Student: The target is the GK1464-like domain-containing protein from Paraliobacillus ryukyuensis.

Target sequence: MELIKKQAVIDELRSKLELWKNACEVAHIDVYQHYQNGDLCYLGFQLSKQTRNFQIYLPYLIYDEEQLMPLTPIWTIEQSDNPIKKGFENVEQVISSILIAS

Starting nanobody, numbered sequentially: QVQLQESGGGLVQAGGSLRLSCAASGQTDSIVAMGWFRQAPGKEREFVALIELIGGRTYYADSVQGRFTISRDNAETTVYLQMNSLKPEDTAVYYCAAYADTDNPPRPYYEYWGQGTQVTVSS

Computed backbone of the complex, before any changes:
Amino acid sequence: MELIKKQAVIDELRSKLELWKNACEVAHIDVYQHYQNGDLCYLGFQLSKQTRNFQIYLPYLIYDEEQLMPLTPIWTIEQSDNPIKKGFENVEQVISSILIAS
Amino acid sequence: QVQLQESGGGLVQAGGSLRLSCAASGQTDSIVAMGWFRQAPGKEREFVALIELIGGRTYYADSVQGRFTISRDNAETTVYLQMNSLKPEDTAVYYCAAYADTDNPPRPYYEYWGQGTQVTVSS
Repeated sequence: MELIKKQAVIDELRSKLELWKNACEVAHIDVYQHYQNGDLCYLGFQLSKQTRNFQIYLPYLIYDEEQLMPLTPIWTIEQSDNPIKKGFENVEQVISSILIAS
Repeated sequence: QVQLQESGGGLVQAGGSLRLSCAASGQTDSIVAMGWFRQAPGKEREFVALIELIGGRTYYADSVQGRFTISRDNAETTVYLQMNSLKPEDTAVYYCAAYADTDNPPRPYYEYWGQGTQVTVSS
């Protein structure tokens, strides 16, 4: 059983904000949370680089008020005005994609 | 689009076993996870089990841990729920669910449901 606490995921993301801010070379970055139909949620980062907005996240299934189940280890990037990009297996691939798009 | 077809439900005595199957068809290469939920009359739908198709990780509700096993067919997008040591409180309609990625904003993932299969456990 590999249920995880939602707050632990959010806390880990918060602990990484400065790392991601510096790696993506951006002035602002925040934790991203989006909840869909009560069953699905997306947790990750949101940032702006120049005039482009990015949401970078992993999908989770909500087990209860406190616990989640990861659906996949593959990161998703949403960029304003562009199609959703997927297939990022690790943090380095995600960072490279953001740097190239700017 | 994904279509899900459950099978394997039925009537069984307490302590018995059943195996449910859920076959996915359509755009199945987009599915990242599949699972089972159940709903007893007059109760809310509850989670039973989930399998992450890429990593193969499995998740179970506390009420079924150690009695139920979710698995998949490597060659096809089909998942199974092996239900052992069945109890009357396991009586419910069991629904298959699939979670698929998409590039269609604003919903990067879609949730698909089967029609359900009845499991009845008599004492």

Tutor: Every structure and binding effect discussed here is a computed prediction rather than a measurement.

Student: What happens with Y59->E in the nanobody's CDR2 and D103->W in CDR3?

Tutor: The variant ranks far worse than the start, with no reliable binding mode. Y59 originally rests against target E2, M69 and P70, while D103 has no stable contact. Glutamate removes the ring and may repel target E2, but either mutation could be responsible.

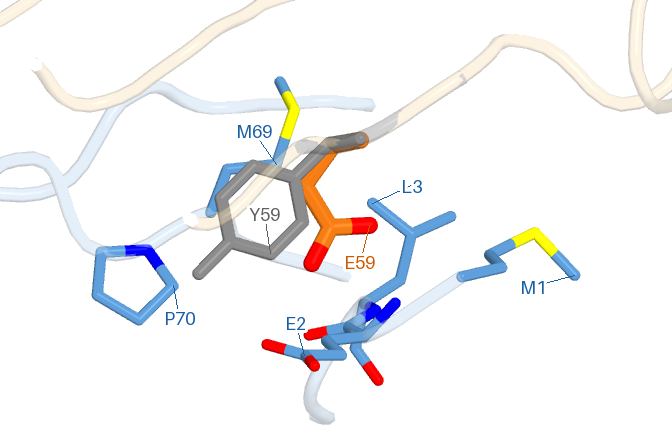
Y59->E is overlaid on the earlier pose near target E2, M69 and P70, with the old side chain gray, the new one orange and target residues blue. Only one of the repeated predictions is pictured each time, with dashes for its possible hydrogen bonds; some don't hold up in repeat predictions, and the text doesn't count them.

Student: And L50->T, in CDR2?

Tutor: That is predicted to diminish binding. Leucine nestles against target L61, M69 and L71, whereas threonine only grazes the first two. It is probably too short and polar for this hydrophobic patch.

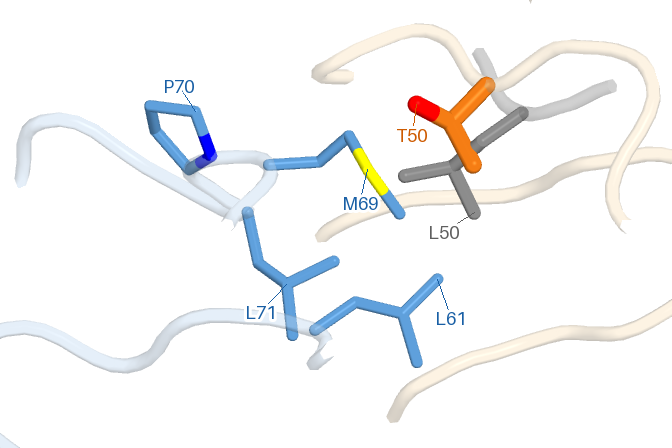
L50->T is shown with target L61, M69, P70 and L71.

Student: What about Y59->H, with R107->Y and Y109->W in CDR3?

Tutor: The calculation strongly disfavors them and finds no trustworthy pose. In the starting design, R107 lies against target Q36. Y109 hydrogen-bonds to that residue through its backbone and packs with target Y42, P59 and K86. With Y59 also changed, the cause is unresolved.

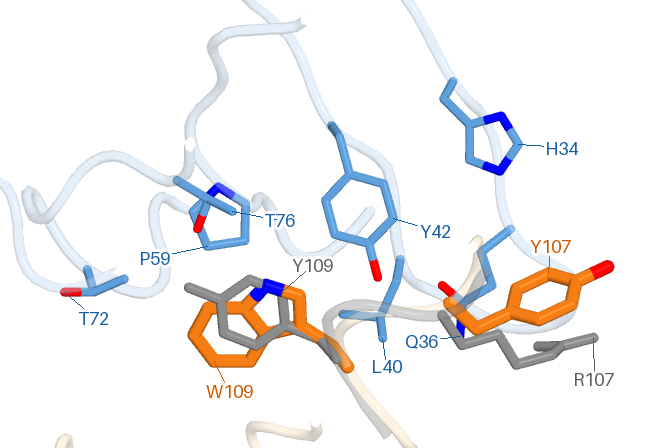
Y109->W and R107->Y appear with target residues including Q36, Y42 and P59.

Student: How does D101->W fare in CDR3?

Tutor: It ranks far worse, again without a dependable pose. D101 sits against target K86, so losing a negative charge beside that lysine may matter, as may the bulk of tryptophan.

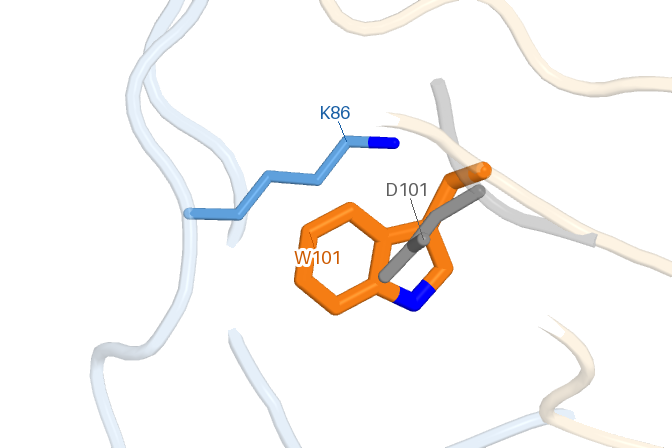
D101->W is overlaid on the earlier pose beside target K86.

Student: Suppose L50->I and Y59->W are combined with P108->D in CDR3?

Tutor: The combination is disfavored. I50 only brushes leucine's partners. W59 hydrogen-bonds to the backbone of target E2 and reaches M1, but loses M69. P108 had packed on target Y42 and Y57, with a backbone hydrogen bond to K86; aspartate instead bonds to target Q36 and Y42. The new polar contacts apparently fail to repay the lost packing.

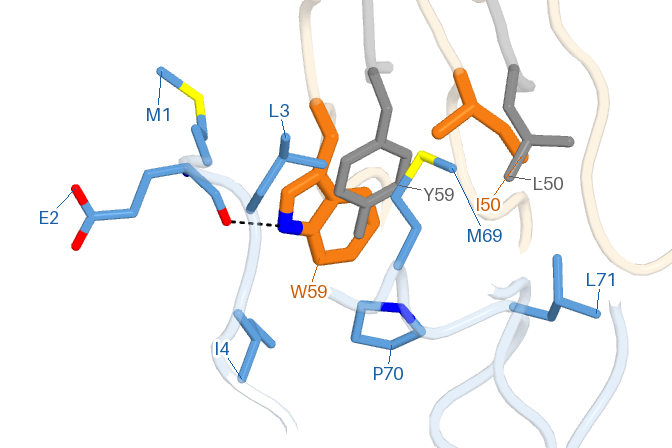
Y59->W and L50->I are drawn with target residues including M1, E2, M69 and L71.

Student: What does Y59->K do alone?

Tutor: It ranks worse. Tyrosine's packing gives way to glancing contacts with target M1, M69 and P70. Although lysine could complement target E2, no salt bridge appears, suggesting that the broad ring matters more than charge.

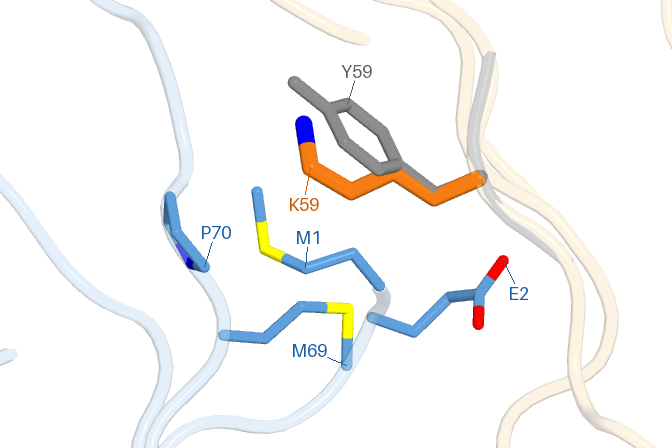
Y59->K is shown near target M1, E2, M69 and P70, with the old binder overlaid on the new pose.

Student: And P106->K, in CDR3?

Tutor: This is predicted to boost binding, so it becomes the best design so far. Proline had no stable contact, and lysine merely skims target Q36. Elsewhere, binder P105 gains packing on target I84, Y109 gains a backbone hydrogen bond to target Y42, and E111 moves away from the like-charged target D39. The benefit may come indirectly, through loop shape.

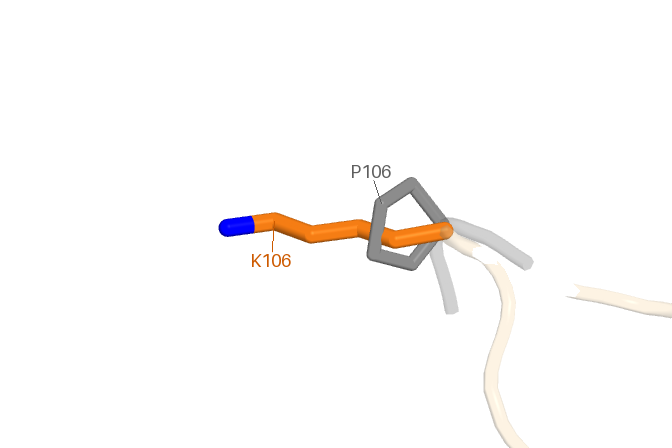
P106->K is shown, with no target residue close enough to draw.

Student: With K106 kept, what about T58->K in CDR2, R107->K and Y109->F?

Tutor: The variant ranks below the best design so far. K58 grazes target M1, where threonine had no stable contact, and K107 touches target Q36 less than arginine did. F109 retains packing on target Y42 and P59 but loses K86 and the backbone bond to Y42. These losses may contribute, though none is isolated.

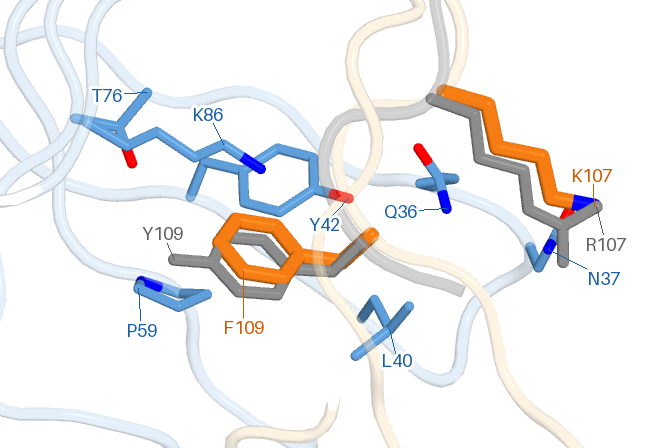
Y109->F and R107->K appear with target residues including Q36, Y42, P59 and K86.

Student: How about N104->G in CDR3 with Y109->W?

Tutor: Predicted binding drops sharply. Glycine gives up a faint contact with target I84. W109 keeps target Y42 and P59 and reaches T72, but loses tyrosine's backbone hydrogen bonds. Binder D101 gains a salt bridge to target K86, while T102 loses its bond there. A larger ring or a looser backbone may be rearranging the loop.

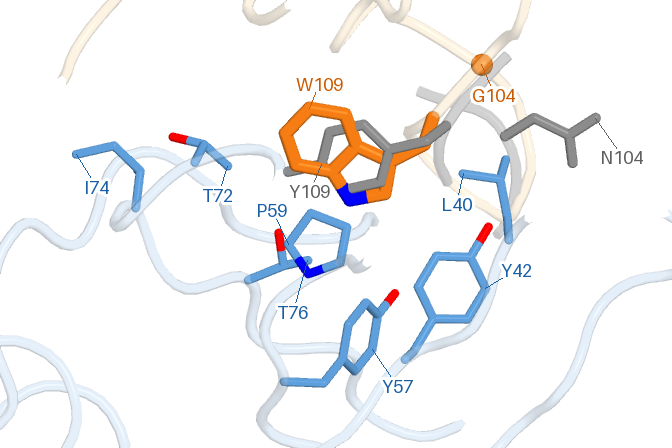
Y109->W and N104->G are drawn with target residues including Y42, P59 and T72.

Student: And P105->E, R107->F and Y109->F, all in CDR3?

Tutor: The calculation disfavors them. Glutamate scarcely touches target I84, a hydrophobic partner that presumably suits proline better. F107 preserves arginine's contact with target Q36, while F109 again loses target K86 and the backbone bond to Y42.

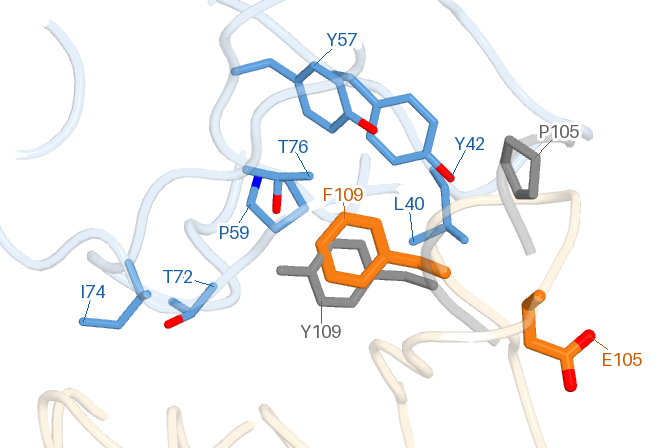
Y109->F and P105->E are shown with target residues including Y42, Y57 and P59.

Student: What about just R107->Q?

Tutor: The ranking is essentially unchanged, so arginine stays. Glutamine lies against target Q36 too, suggesting that positive charge is dispensable here. Binder E111 returns near target D39, so relieving that repulsion may not explain the earlier gain from K106.

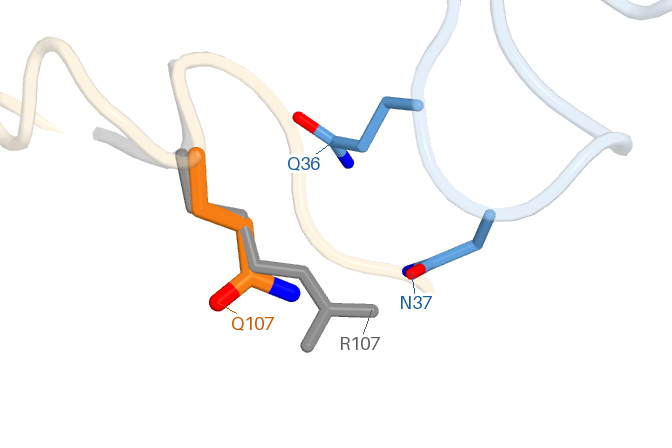
R107->Q appears beside target Q36 and N37.

Student: What comes of L50->I with T102->Q and P105->M in CDR3?

Tutor: They rank far worse. Q102 keeps threonine's backbone bond to target K86, but M105 only brushes target I84. I50 holds target M69 while losing L61 and L71. Isoleucine branches closer to the backbone than leucine and may fit less well, though the other mutations could share the cost.

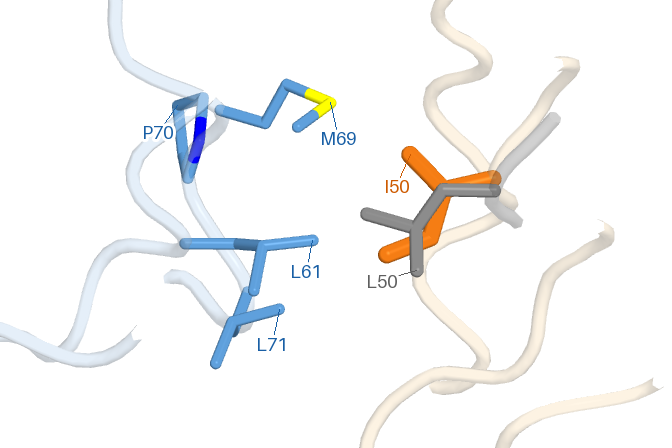
L50->I is drawn with target L61, M69, P70 and L71.

Student: And V32->F in CDR1 with E52->T in CDR2?

Tutor: The pair is favored and joins K106 in the best design so far. F32 keeps valine's contacts with target L71 and T72 and extends to P59. T52 retains target L71 but gives up glutamate's contacts with T72 and P73. Framework F37 and F47 also gain packing on target L61, although Y109 loses its backbone bonds. A larger ring and one less charge plausibly suit this nonpolar surface, but their contributions cannot be separated.

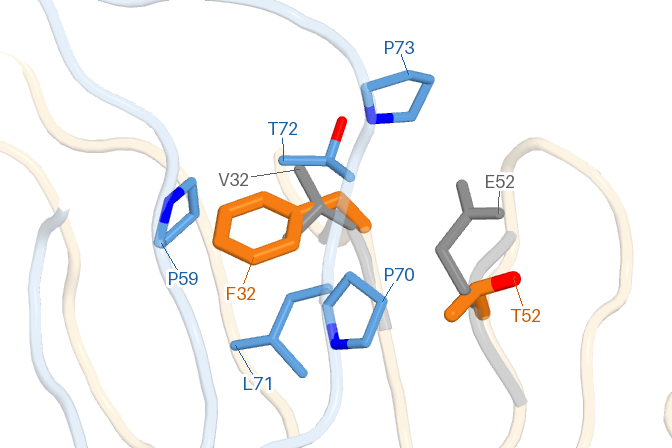
V32->F and E52->T are shown with target residues including P59, L71 and T72.

Student: From there, what do R107->Y and P108->G do?

Tutor: They are predicted to diminish binding. Arginine now only skims target I84, and tyrosine adds just a light touch on K86. Glycine keeps the backbone bond to target K86 but loses proline's packing on Y42, Y57 and I84. That lost ring, with its rigidity, is a likely cause.

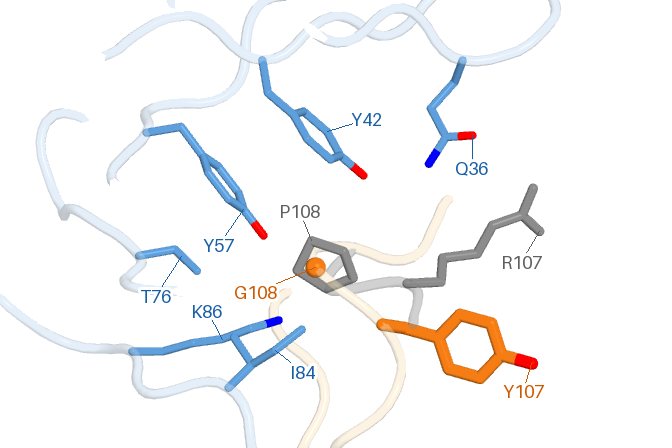
P108->G and R107->Y appear with target residues including Y42, Y57, I84 and K86.

Student: What about R57->I in CDR2, with T102->S and R107->V?

Tutor: This variant ranks better, and all three mutations carry forward. I57 settles against target M1, which arginine only grazed. S102 preserves the backbone bond to target K86, and V107 lightly touches target I84 and K86. Hydrophobic contact with the methionine may help, but no variant tests it alone.

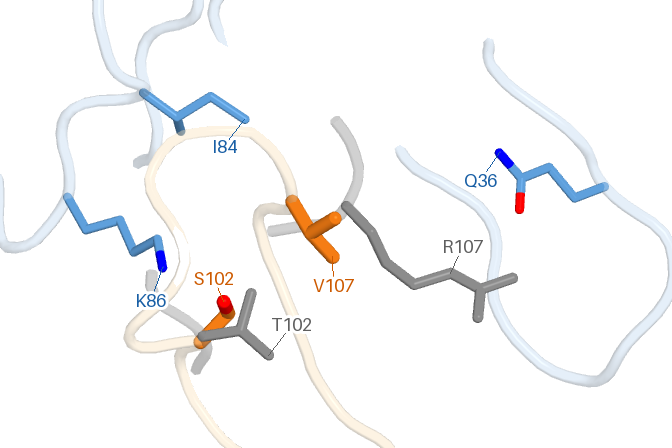
T102->S and R107->V are drawn with target Q36, I84 and K86.

Student: On that design, how do Y59->A and V107->P fare?

Tutor: The calculation heavily disfavors them. Y59 now spans target M1, E2, L3, M69 and P70, whereas alanine keeps only L3 and M69. P107 has no stable contact, and binder S102 loses its bond to target K86. Both CDR2 packing and CDR3 shape may suffer.

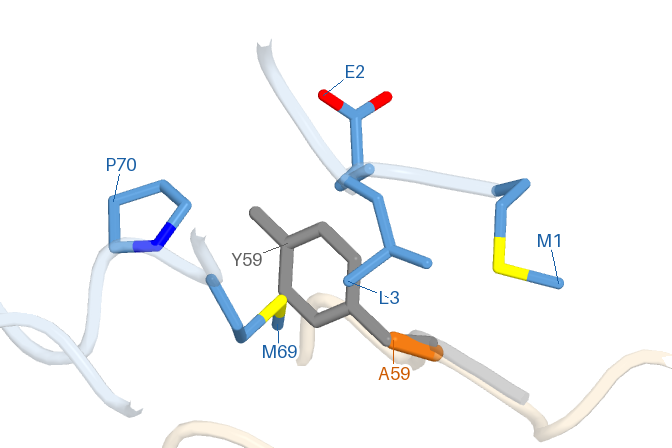
Y59->A is shown with target M1, E2, L3, M69 and P70.

Student: And Y59->V with P105->R?

Tutor: They rank far worse. Valine, like alanine, reaches only target L3 and M69, so a small hydrophobic group seems a poor substitute for the ring. R105 keeps proline's contact with target P83 and adds N82, but loses the backbone hydrogen bond to I84.

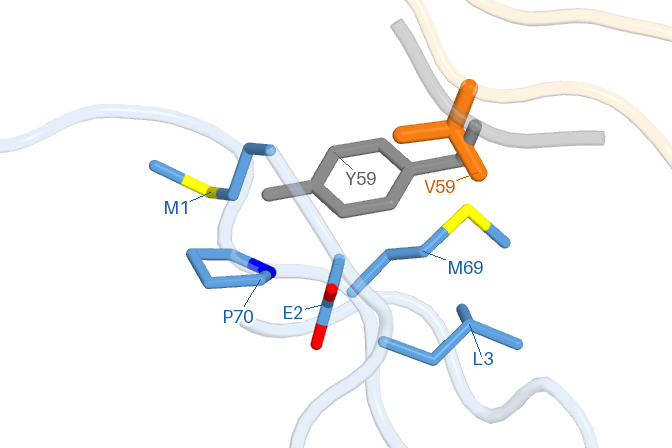
Y59->V appears with target M1, E2, L3, M69 and P70.

Student: What happens with T58->I and Y109->L?

Tutor: Binding is predicted to weaken. I58 loses threonine's backbone-to-backbone hydrogen bond with target M1. L109 still packs on target Y42 and P59, but loses Y57 and the hydrogen bond to T76, which its side chain cannot supply. Either loss could matter.

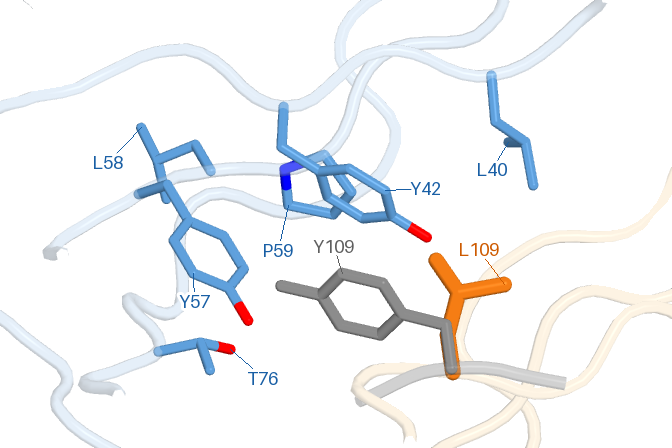
Y109->L is drawn with target residues including Y42, Y57, P59 and T76.

Student: Which design is best overall?

Tutor: The one carrying V32->F, E52->T, R57->I, T102->S, P106->K and R107->V. It ranks far better than the start, with a confidently predicted interface.

Final sequence: QVQLQESGGGLVQAGGSLRLSCAASGQTDSIFAMGWFRQAPGKEREFVALITLIGGITYYADSVQGRFTISRDNAETTVYLQMNSLKPEDTAVYYCAAYADSDNPKVPYYEYWGQGTQVTVSS

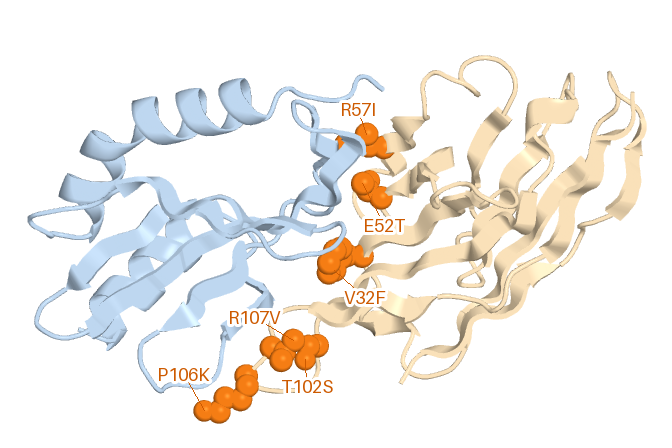
The final complex shows the target in pale blue, the binder in pale orange and the changed side chains as orange spheres.

Student: So what does this target want from a binder?

Tutor: The predictions favor hydrophobic coverage of target L61, M69 and L71, supplied by binder L50, F47 and Y99, with F32 extending to target P59. They favor tyrosine at binder position 59, spanning the target's N-terminus, M69 and P70; every variant replacing it ranks worse, including the one with tryptophan. Uncharged T52 and hydrophobic I57 belong to favored combinations.

In CDR3, they favor P105, P108 and Y109 against the surface formed by target Y42, Y57, P59 and I84, though these positions only ever change alongside others. Binder D101 and the backbones of S102 and P108 hold target K86. Lysine is preferred over proline at 106, and 107 tolerates some variety.

The predictions argue against a short polar residue at 50, tryptophan at 101, and giving up snug ring or leucine packing for a new charge or hydrogen bond.